# Substitutions in a minibinder against an SMI1 / KNR4 family protein

The target is a bacterial protein of the SMI1 / KNR4 family (SUKH-1).

Target sequence: MFNKCAIKLTIEDIQEVENLIHLNFPKDFIDHYLKYNGGVPPRTYFYMEEYETFVEISSFKSIKYKSDSEDPRIEDTYQNLSIEKNIIPKNMLPFAMDWGGNLFCMNVETEDIYIIYLDLGEVNESNGSIRFLINGFSNFLDNLEENGDE

Starting binder: MTSKEIVESVVRMLKKAKELSEKPKWGIPEKVKEGVKEALENAKKVDVNLSLEEAKEKLRDIVEKLLEIINSQPKNQKFPFIKEPLYKALYKLR

This is the structural model for those sequences.
């Protein structure tokens, strides 16, 4: 179960944010956020086959209500990095972070899950800053692991 | 949390960074490999009898200097997976 979640959402809360940022979220993403608004998953490691190592999720971003950490919400991050600064693509929904503030994003059209590295210079799909992880939000969650290397 | 515990935690993260920097597949620059080795050895030498804040400050300086070395490499040689344990260390050292 996710820990440290923000205030629980209604479907109307999610629809409000979809309208605010002009994106339609996949059903499995919506179903998850109705149960857990942000927070920290019980297993935090995702195996990156390309690098043959794990990346760790520090937290999931909340919608509408800020978490106790006061980290930016999904819509704050999207408005800042996509709309205002044009750093991340418009179809990428930033829903989680690693420990360095790099973003786990979902392409809302294909449902592909990526990590976007903000510390490699200019972000684009061709220069290695946008790395594919898995298709599907539920598949992403199902593939989170406990770190056995500790 | 004690100074010993934070030193041990950061040493563990630097050992992970060392393991990642030694992967032969990626052609990791020697400057990065040597930087990780030096950071690890310096972290092991931090006096566990220092106050927690003093130990954290020394460890933070070590990790930040290593990040500067990595970030100074050409764009295609920065290897973000090596930085993951370093970011976690900095978070613990806040």
């Amino acid at each position: 179960m996710f820990n440290k979640c923000a205030i629980k959402l209604t479907i109307e809360d999610i629809q409000e944010v979809e309208n605010l940022i002009h994106l339609n979220f996949p059903k499995d993403f919506i179903d998850h956020y109705l149960k857990y608004n942000g927070g920290v998953p019980p297993r935090t490691y995702f195996y990156m086959e390309e690098y043959e190592t794990f990346v760790e999720i520090s937290s999931f971003k909340s919608i509408k209500y800020k978490s106790d950490s006061e980290d930016p919400r999904i819509e704050d991050t999207y408005q800042n990095l996509s709309i205002e600064k044009n750093i991340i693509p418009k179809n990428m929904l930033p829903f989680a972070m690693d420990w360095g503030g790099n973003l786990f994003c979902m392409n809302v059209e294909t449902e592909d899950i990526y990590i976007i590295y903000l510390d490699l210079g200019e972000v684009n799909e061709s220069n290695g800053s946008i790395r594919f992880l898995i298709n599907g939000f539920s598949n992403f969650l199902d593939n989170l692991e406990e770190n056995g290397d500790e | 949390m004690t100074s010993k515990e934070i030193v041990e935690s950061v040493v563990r993260m630097l050992k992970k960074a060392k393991e990642l920097s030694e992967k032969p597949k990626w052609g990791i620059p020697e400057k990065v490999k040597e930087g990780v080795k030096e950071a690890l050895e310096n972290a092991k030498k931090v006096d566990v009898n220092l106050s927690l804040e003093e130990a954290k400050e020394k460890l933070r300086d070590i990790v930040e200097k290593l990040l500067e070395i990595i970030n100074s490499q050409p764009k295609n040689q920065k290897f973000p997976f090596i930085k993951e344990p370093l970011y976690k260390a900095l978070y613990k050292l806040r």

Every structure here is a prediction, and variants rank by their computed interfaces, with no affinity measured.

## Helix 4 and the acidic side chains opposite

The first variant is K83E, in the binder's helix 4, where K83 forms a salt bridge with target D119 and a hydrogen bond to its backbone. Computed binding goes down sharply. The binder cannot be placed reliably, probably because an attractive pair has become two repelling carboxylates.

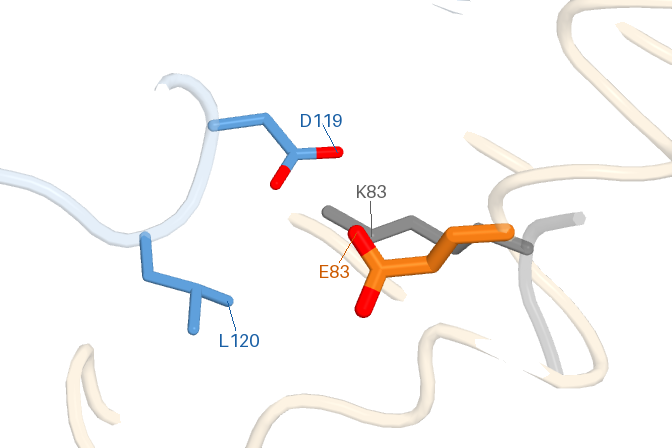
K83E laid onto the earlier pose near target D119 and L120, with the old side chain gray, the new one orange and target residues blue. Each close-up shows one of several predicted models, with close polar atoms joined by dashes; some don't hold up in repeat predictions, and the text doesn't count them.

Next, K23R is paired with K88I. The binder's loop residue K23 hydrogen-bonds to the backbone of target E52, while K88 in helix 4 forms a salt bridge with target E56 and rests against W99. This variant ranks far worse, again without a dependable pose. Isoleucine cannot keep the salt bridge, though either substitution could be responsible.

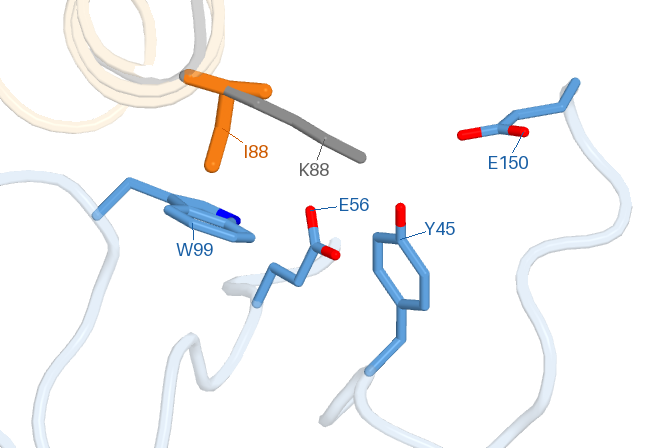
K88I laid onto the earlier pose, with target Y45, E56, W99 and E150.

## The surface around target L120

K78G removes a helix 4 side chain that lies against target L120. It is predicted to boost binding greatly, and this variant becomes the current lead. G78 makes no lasting contact, but the pose shifts. Binder K75 takes over at L120, the backbone of Q77 hydrogen-bonds to target R131, and W26 moves from target Y51 to T53. Binder L20 largely leaves T53, and P80 leaves Y51. Glycine's small size or backbone freedom may let the binder settle differently.

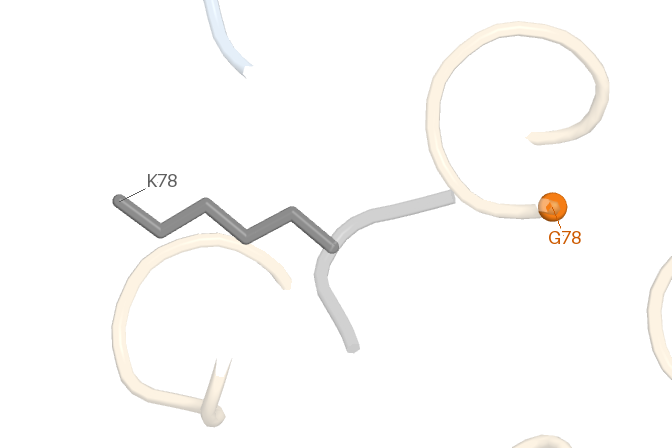
K78G, with the old binder laid onto the new pose and no target residue close enough to draw.

K75Y replaces the loop lysine now touching target L120. The ranking hardly moves, so K75 stays. The tyrosine keeps L120, reaches target N127 and hydrogen-bonds to R131, and binder K83 and Y87 gain hydrogen bonds to D119. The contacts do not explain why these additions bring no benefit.

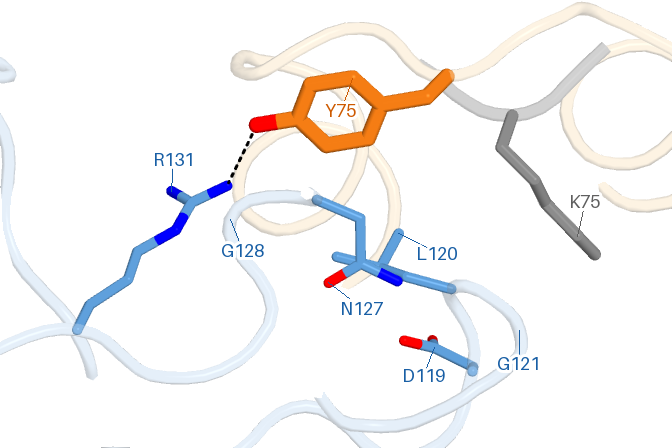
K75Y among target D119, L120, G121, N127, G128 and R131.

## Target W99 and the contacts of helix 1

K16E and K88A together alter two binder salt bridges, from K16 in helix 1 to target D149 and from K88 to target E56. The variant ranks far below the current lead, and no trustworthy pose emerges. Charge reversal beside D149 and loss of the lysine's reach to E56 and W99 are both plausible causes.

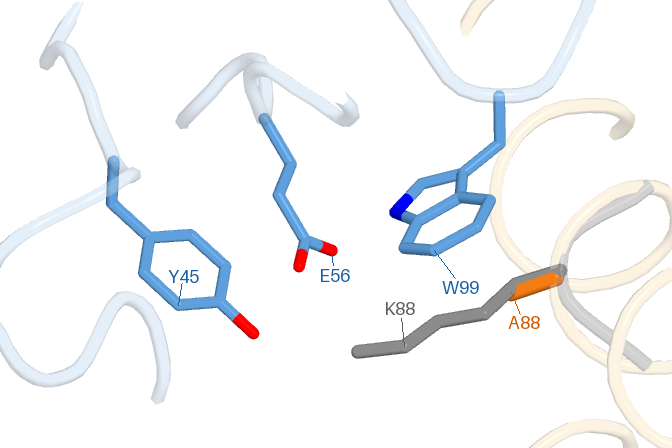
K88A laid onto the earlier pose, with target Y45, E56 and W99.

Y87W enlarges the helix 4 ring that sits against target W99 and G100. Computed binding holds steady, and the tyrosine is retained. Tryptophan covers the same residues while binder E84 loses its contacts with target E56, so the extra ring area seems to buy little.

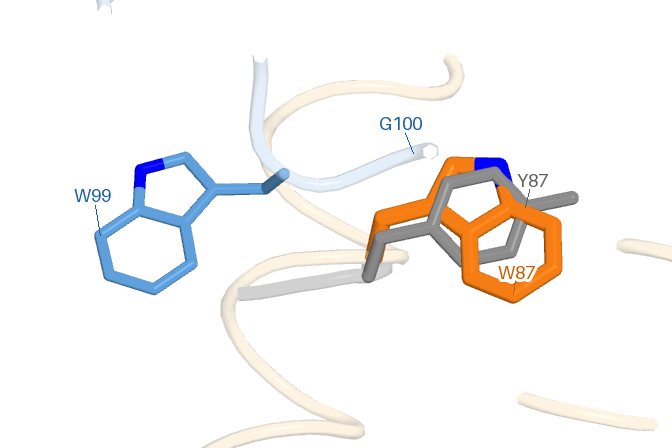
Y87W beside target W99 and G100.

L20F comes with K88P. Binder L20 in helix 1 only grazes target T53, whereas K88 engages E56 and W99. The pair is predicted to diminish binding severely. F20 merely brushes target Y51, and P88 still touches W99 without the salt bridge; binder E84 also loses W99. Proline may distort helix 4 as well, but the two substitutions cannot be separated.

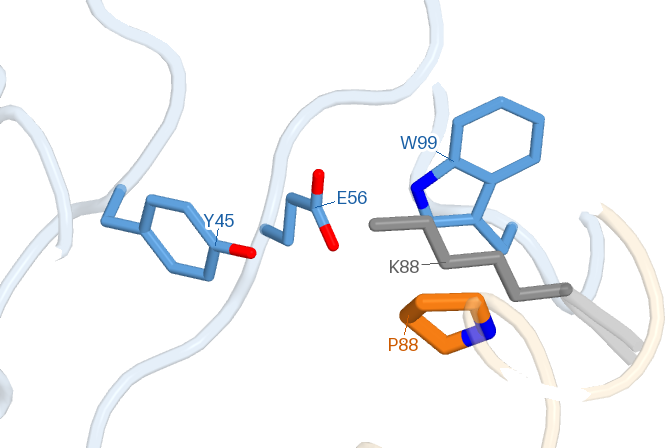
K88P with target Y45, E56 and W99.

Y87H puts a smaller, more polar ring in place of the tyrosine against target W99 and G100. It ranks level with the current lead and is not adopted. Histidine keeps both contacts, suggesting that a flat face matters more here than ring size.

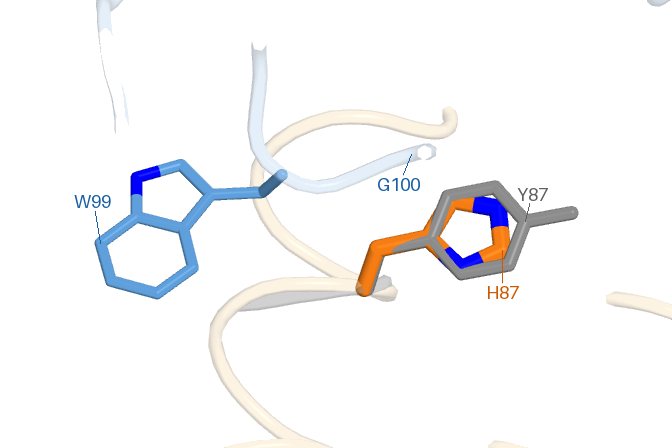
Y87H beside target W99 and G100.

## The middle of helix 4 and the target's strands

F81Q replaces a binder phenylalanine nestled among target M48, Y51, T53 and V55. Computed binding is essentially unchanged, and F81 remains. Glutamine keeps only T53 from that patch but hydrogen-bonds to target Y117, while binder Q77 picks up N127. These polar contacts may offset the lost packing.

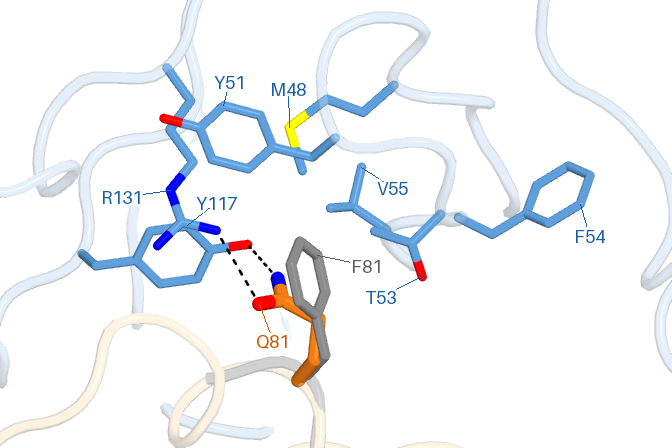
F81Q with target M48, Y51, T53, F54, V55, Y117 and R131.

E84D shortens a binder glutamate that touches target E56 and W99, hydrogen-bonds to the E56 backbone and lies near the like charges of E56 and D98. Computed binding goes up, making this the current lead. Aspartate remains near both acids, but now packs against D98 and W99 and hydrogen-bonds to the W99 backbone. The shorter side chain probably fits this backbone site better, despite the surrounding charge.

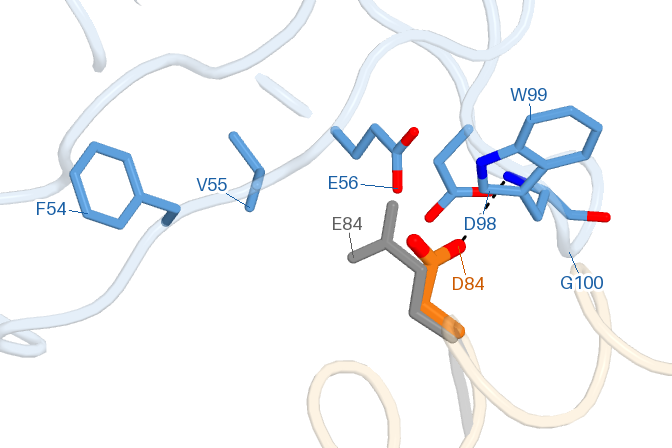
E84D with target F54, V55, E56, D98, W99 and G100.

K88V changes only the binder lysine that lies along target E56 and W99 and pairs with the E56 carboxylate. The variant ranks much worse. Valine keeps W99 but loses E56, and binder D84 loses its hold on D98 and W99. This isolates position 88, and fits the earlier isoleucine, alanine and proline variants: nonpolar contact apparently cannot replace a long, positively charged side chain.

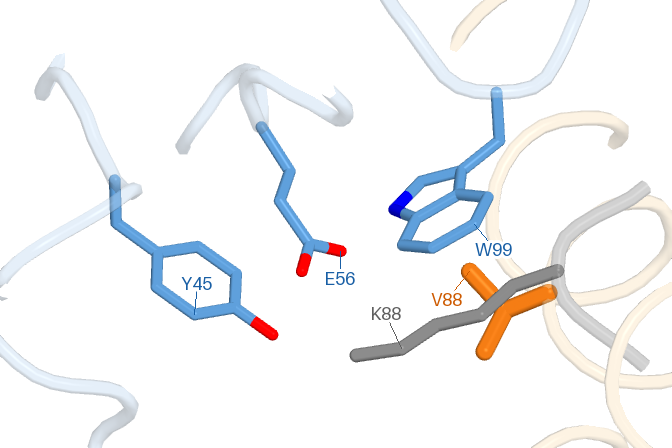
K88V with target Y45, E56 and W99.

## From target Y117 to G100

Q77I and P80R are made together. The backbone of binder loop residue Q77 hydrogen-bonds to target R131, and P80, early in helix 4, rests on Y117 and L120. Computed binding goes down steeply. I77 touches target Y51 and lacks the R131 bond, R80 keeps the proline's partners, and binder D84 slips off D98. Losing either the hydrogen bond or the proline's rigidity could account for the drop.

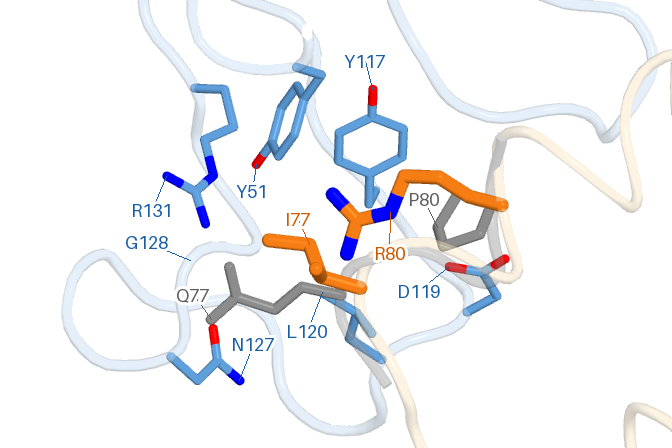
P80R and Q77I with target Y51, Y117, D119, L120, N127, G128 and R131.

D84Y swaps out the binder aspartate that sits against target D98 and W99 and bonds to the W99 backbone. It is predicted to diminish binding greatly. Tyrosine touches only target E56, and binder F81 loses V55. Although the charge repulsion is gone, the ring seems too bulky for the site that aspartate occupies.

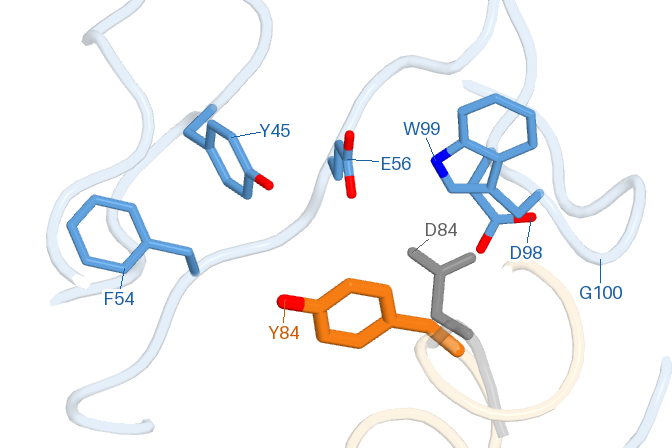
D84Y with target Y45, F54, E56, D98, W99 and G100.

Y87F removes the hydroxyl from the binder ring facing target W99 and G100. It ranks neither better nor worse, leaving Y87 in place. The packing persists, as with tryptophan and histidine, so the hydroxyl looks dispensable.

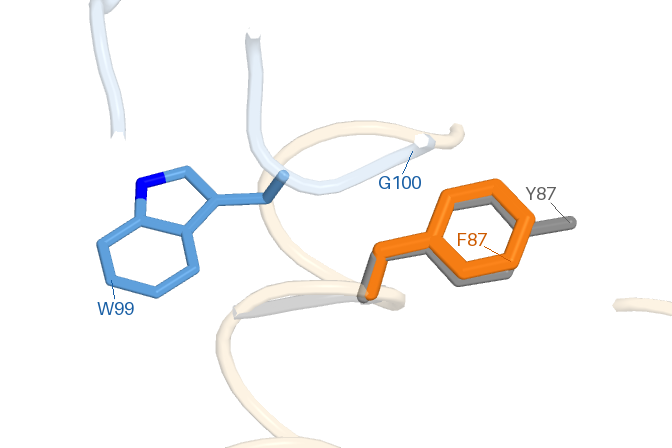
Y87F beside target W99 and G100.

## Target F54, D149 and the L120 loop

F81L is combined with P85R in helix 4. Binder F81 covers target M48, Y51, T53 and V55, while P85 has no consistent partner. This variant ranks better and becomes the current lead. L81 keeps just T53, but R85 hydrogen-bonds to the backbone of target F54 and forms a salt bridge with D149. Binder K16 now packs against D149, K75 reaches G121, and W26 returns from T53 to Y51. The arginine's contacts are an appealing explanation, as is removing a proline from the helix, but neither substitution is tested alone.

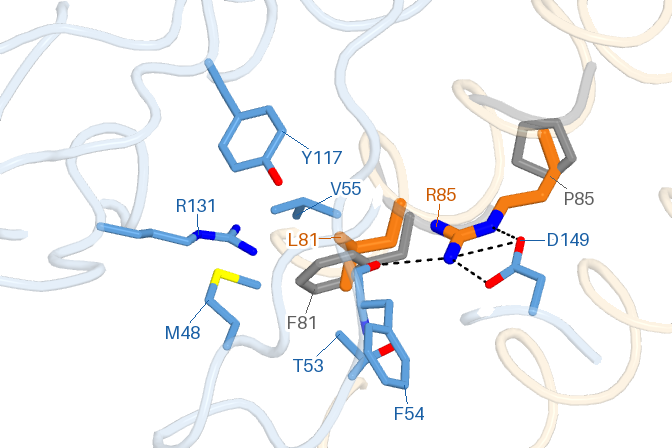
F81L and P85R with target M48, T53, F54, V55, Y117, R131 and D149.

K75P replaces the binder loop lysine lying on target L120 and G121. Computed binding stays about where it was, and the current lead stands. Proline keeps only L120. Together with the tyrosine variant, this suggests that position 75 does not need its charge.

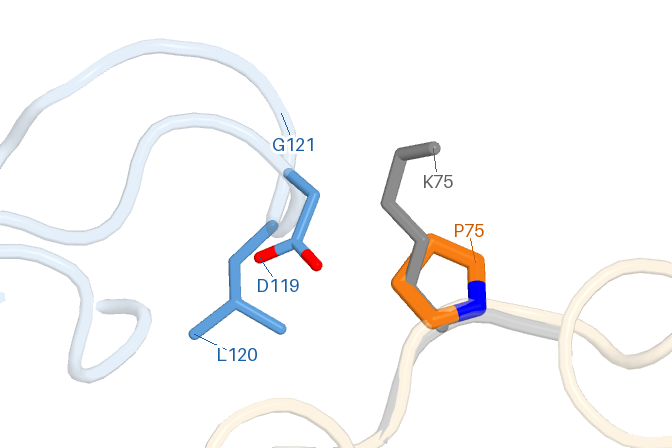
K75P with target D119, L120 and G121.

L81K puts a charge where the binder's leucine touches target T53. The variant ranks worse. K81 bonds to the target's F54 backbone and pairs with D149, while binder R85 loses F54 and gains a salt bridge with E56. Binder K23 and D84 also lose hydrogen bonds to the backbones of E52 and G100. The lysine probably competes with R85 for the same partners while giving up T53.

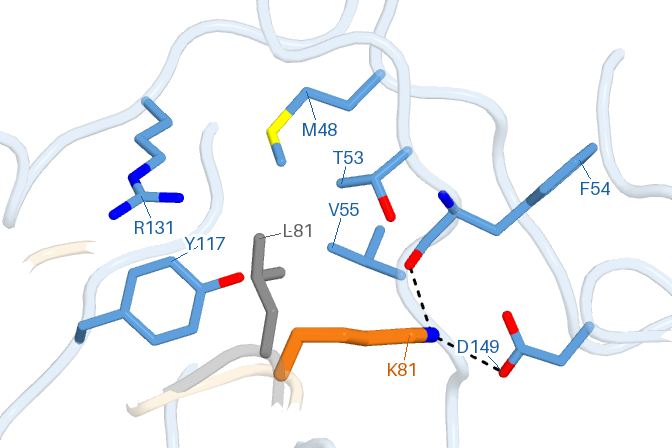
L81K with target M48, T53, F54, V55, Y117, R131 and D149.

## The whole interface

The best design carries K78G, F81L, E84D and P85R. It ranks far better than the starting binder, and its interface is predicted with confidence.

Final binder: MTSKEIVESVVRMLKKAKELSEKPKWGIPEKVKEGVKEALENAKKVDVNLSLEEAKEKLRDIVEKLLEIINSQPKNQGFPLIKDRLYKALYKLR

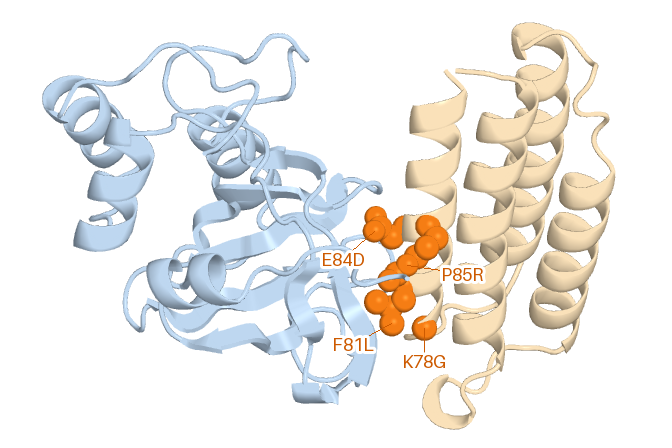
The final complex, with the target pale blue, the binder pale orange and side chains that differ from the start as orange spheres.

The predictions favor a binder whose helix 4 meets the target's acids with long, positive side chains: K83 for D119, K88 for E56 and W99, and probably R85 for D149 and the F54 backbone. Among these, position 84 prefers a short aspartate that can hydrogen-bond to the backbones of target W99 and G100. Glycine is favored over lysine at binder position 78, apparently through the pose it permits.

Other binder positions allow more choice. Every ring tried at 87 serves against target W99 and G100, position 75 tolerates varied side chains at L120, and 81 accepts uncharged residues that keep contact with T53. Binder Q77 and P80 are best retained, though they are only tested together.

The predictions argue against an acid at binder position 83, a nonpolar replacement at 88, a bulky ring at 84, and a lysine at 81 alongside R85.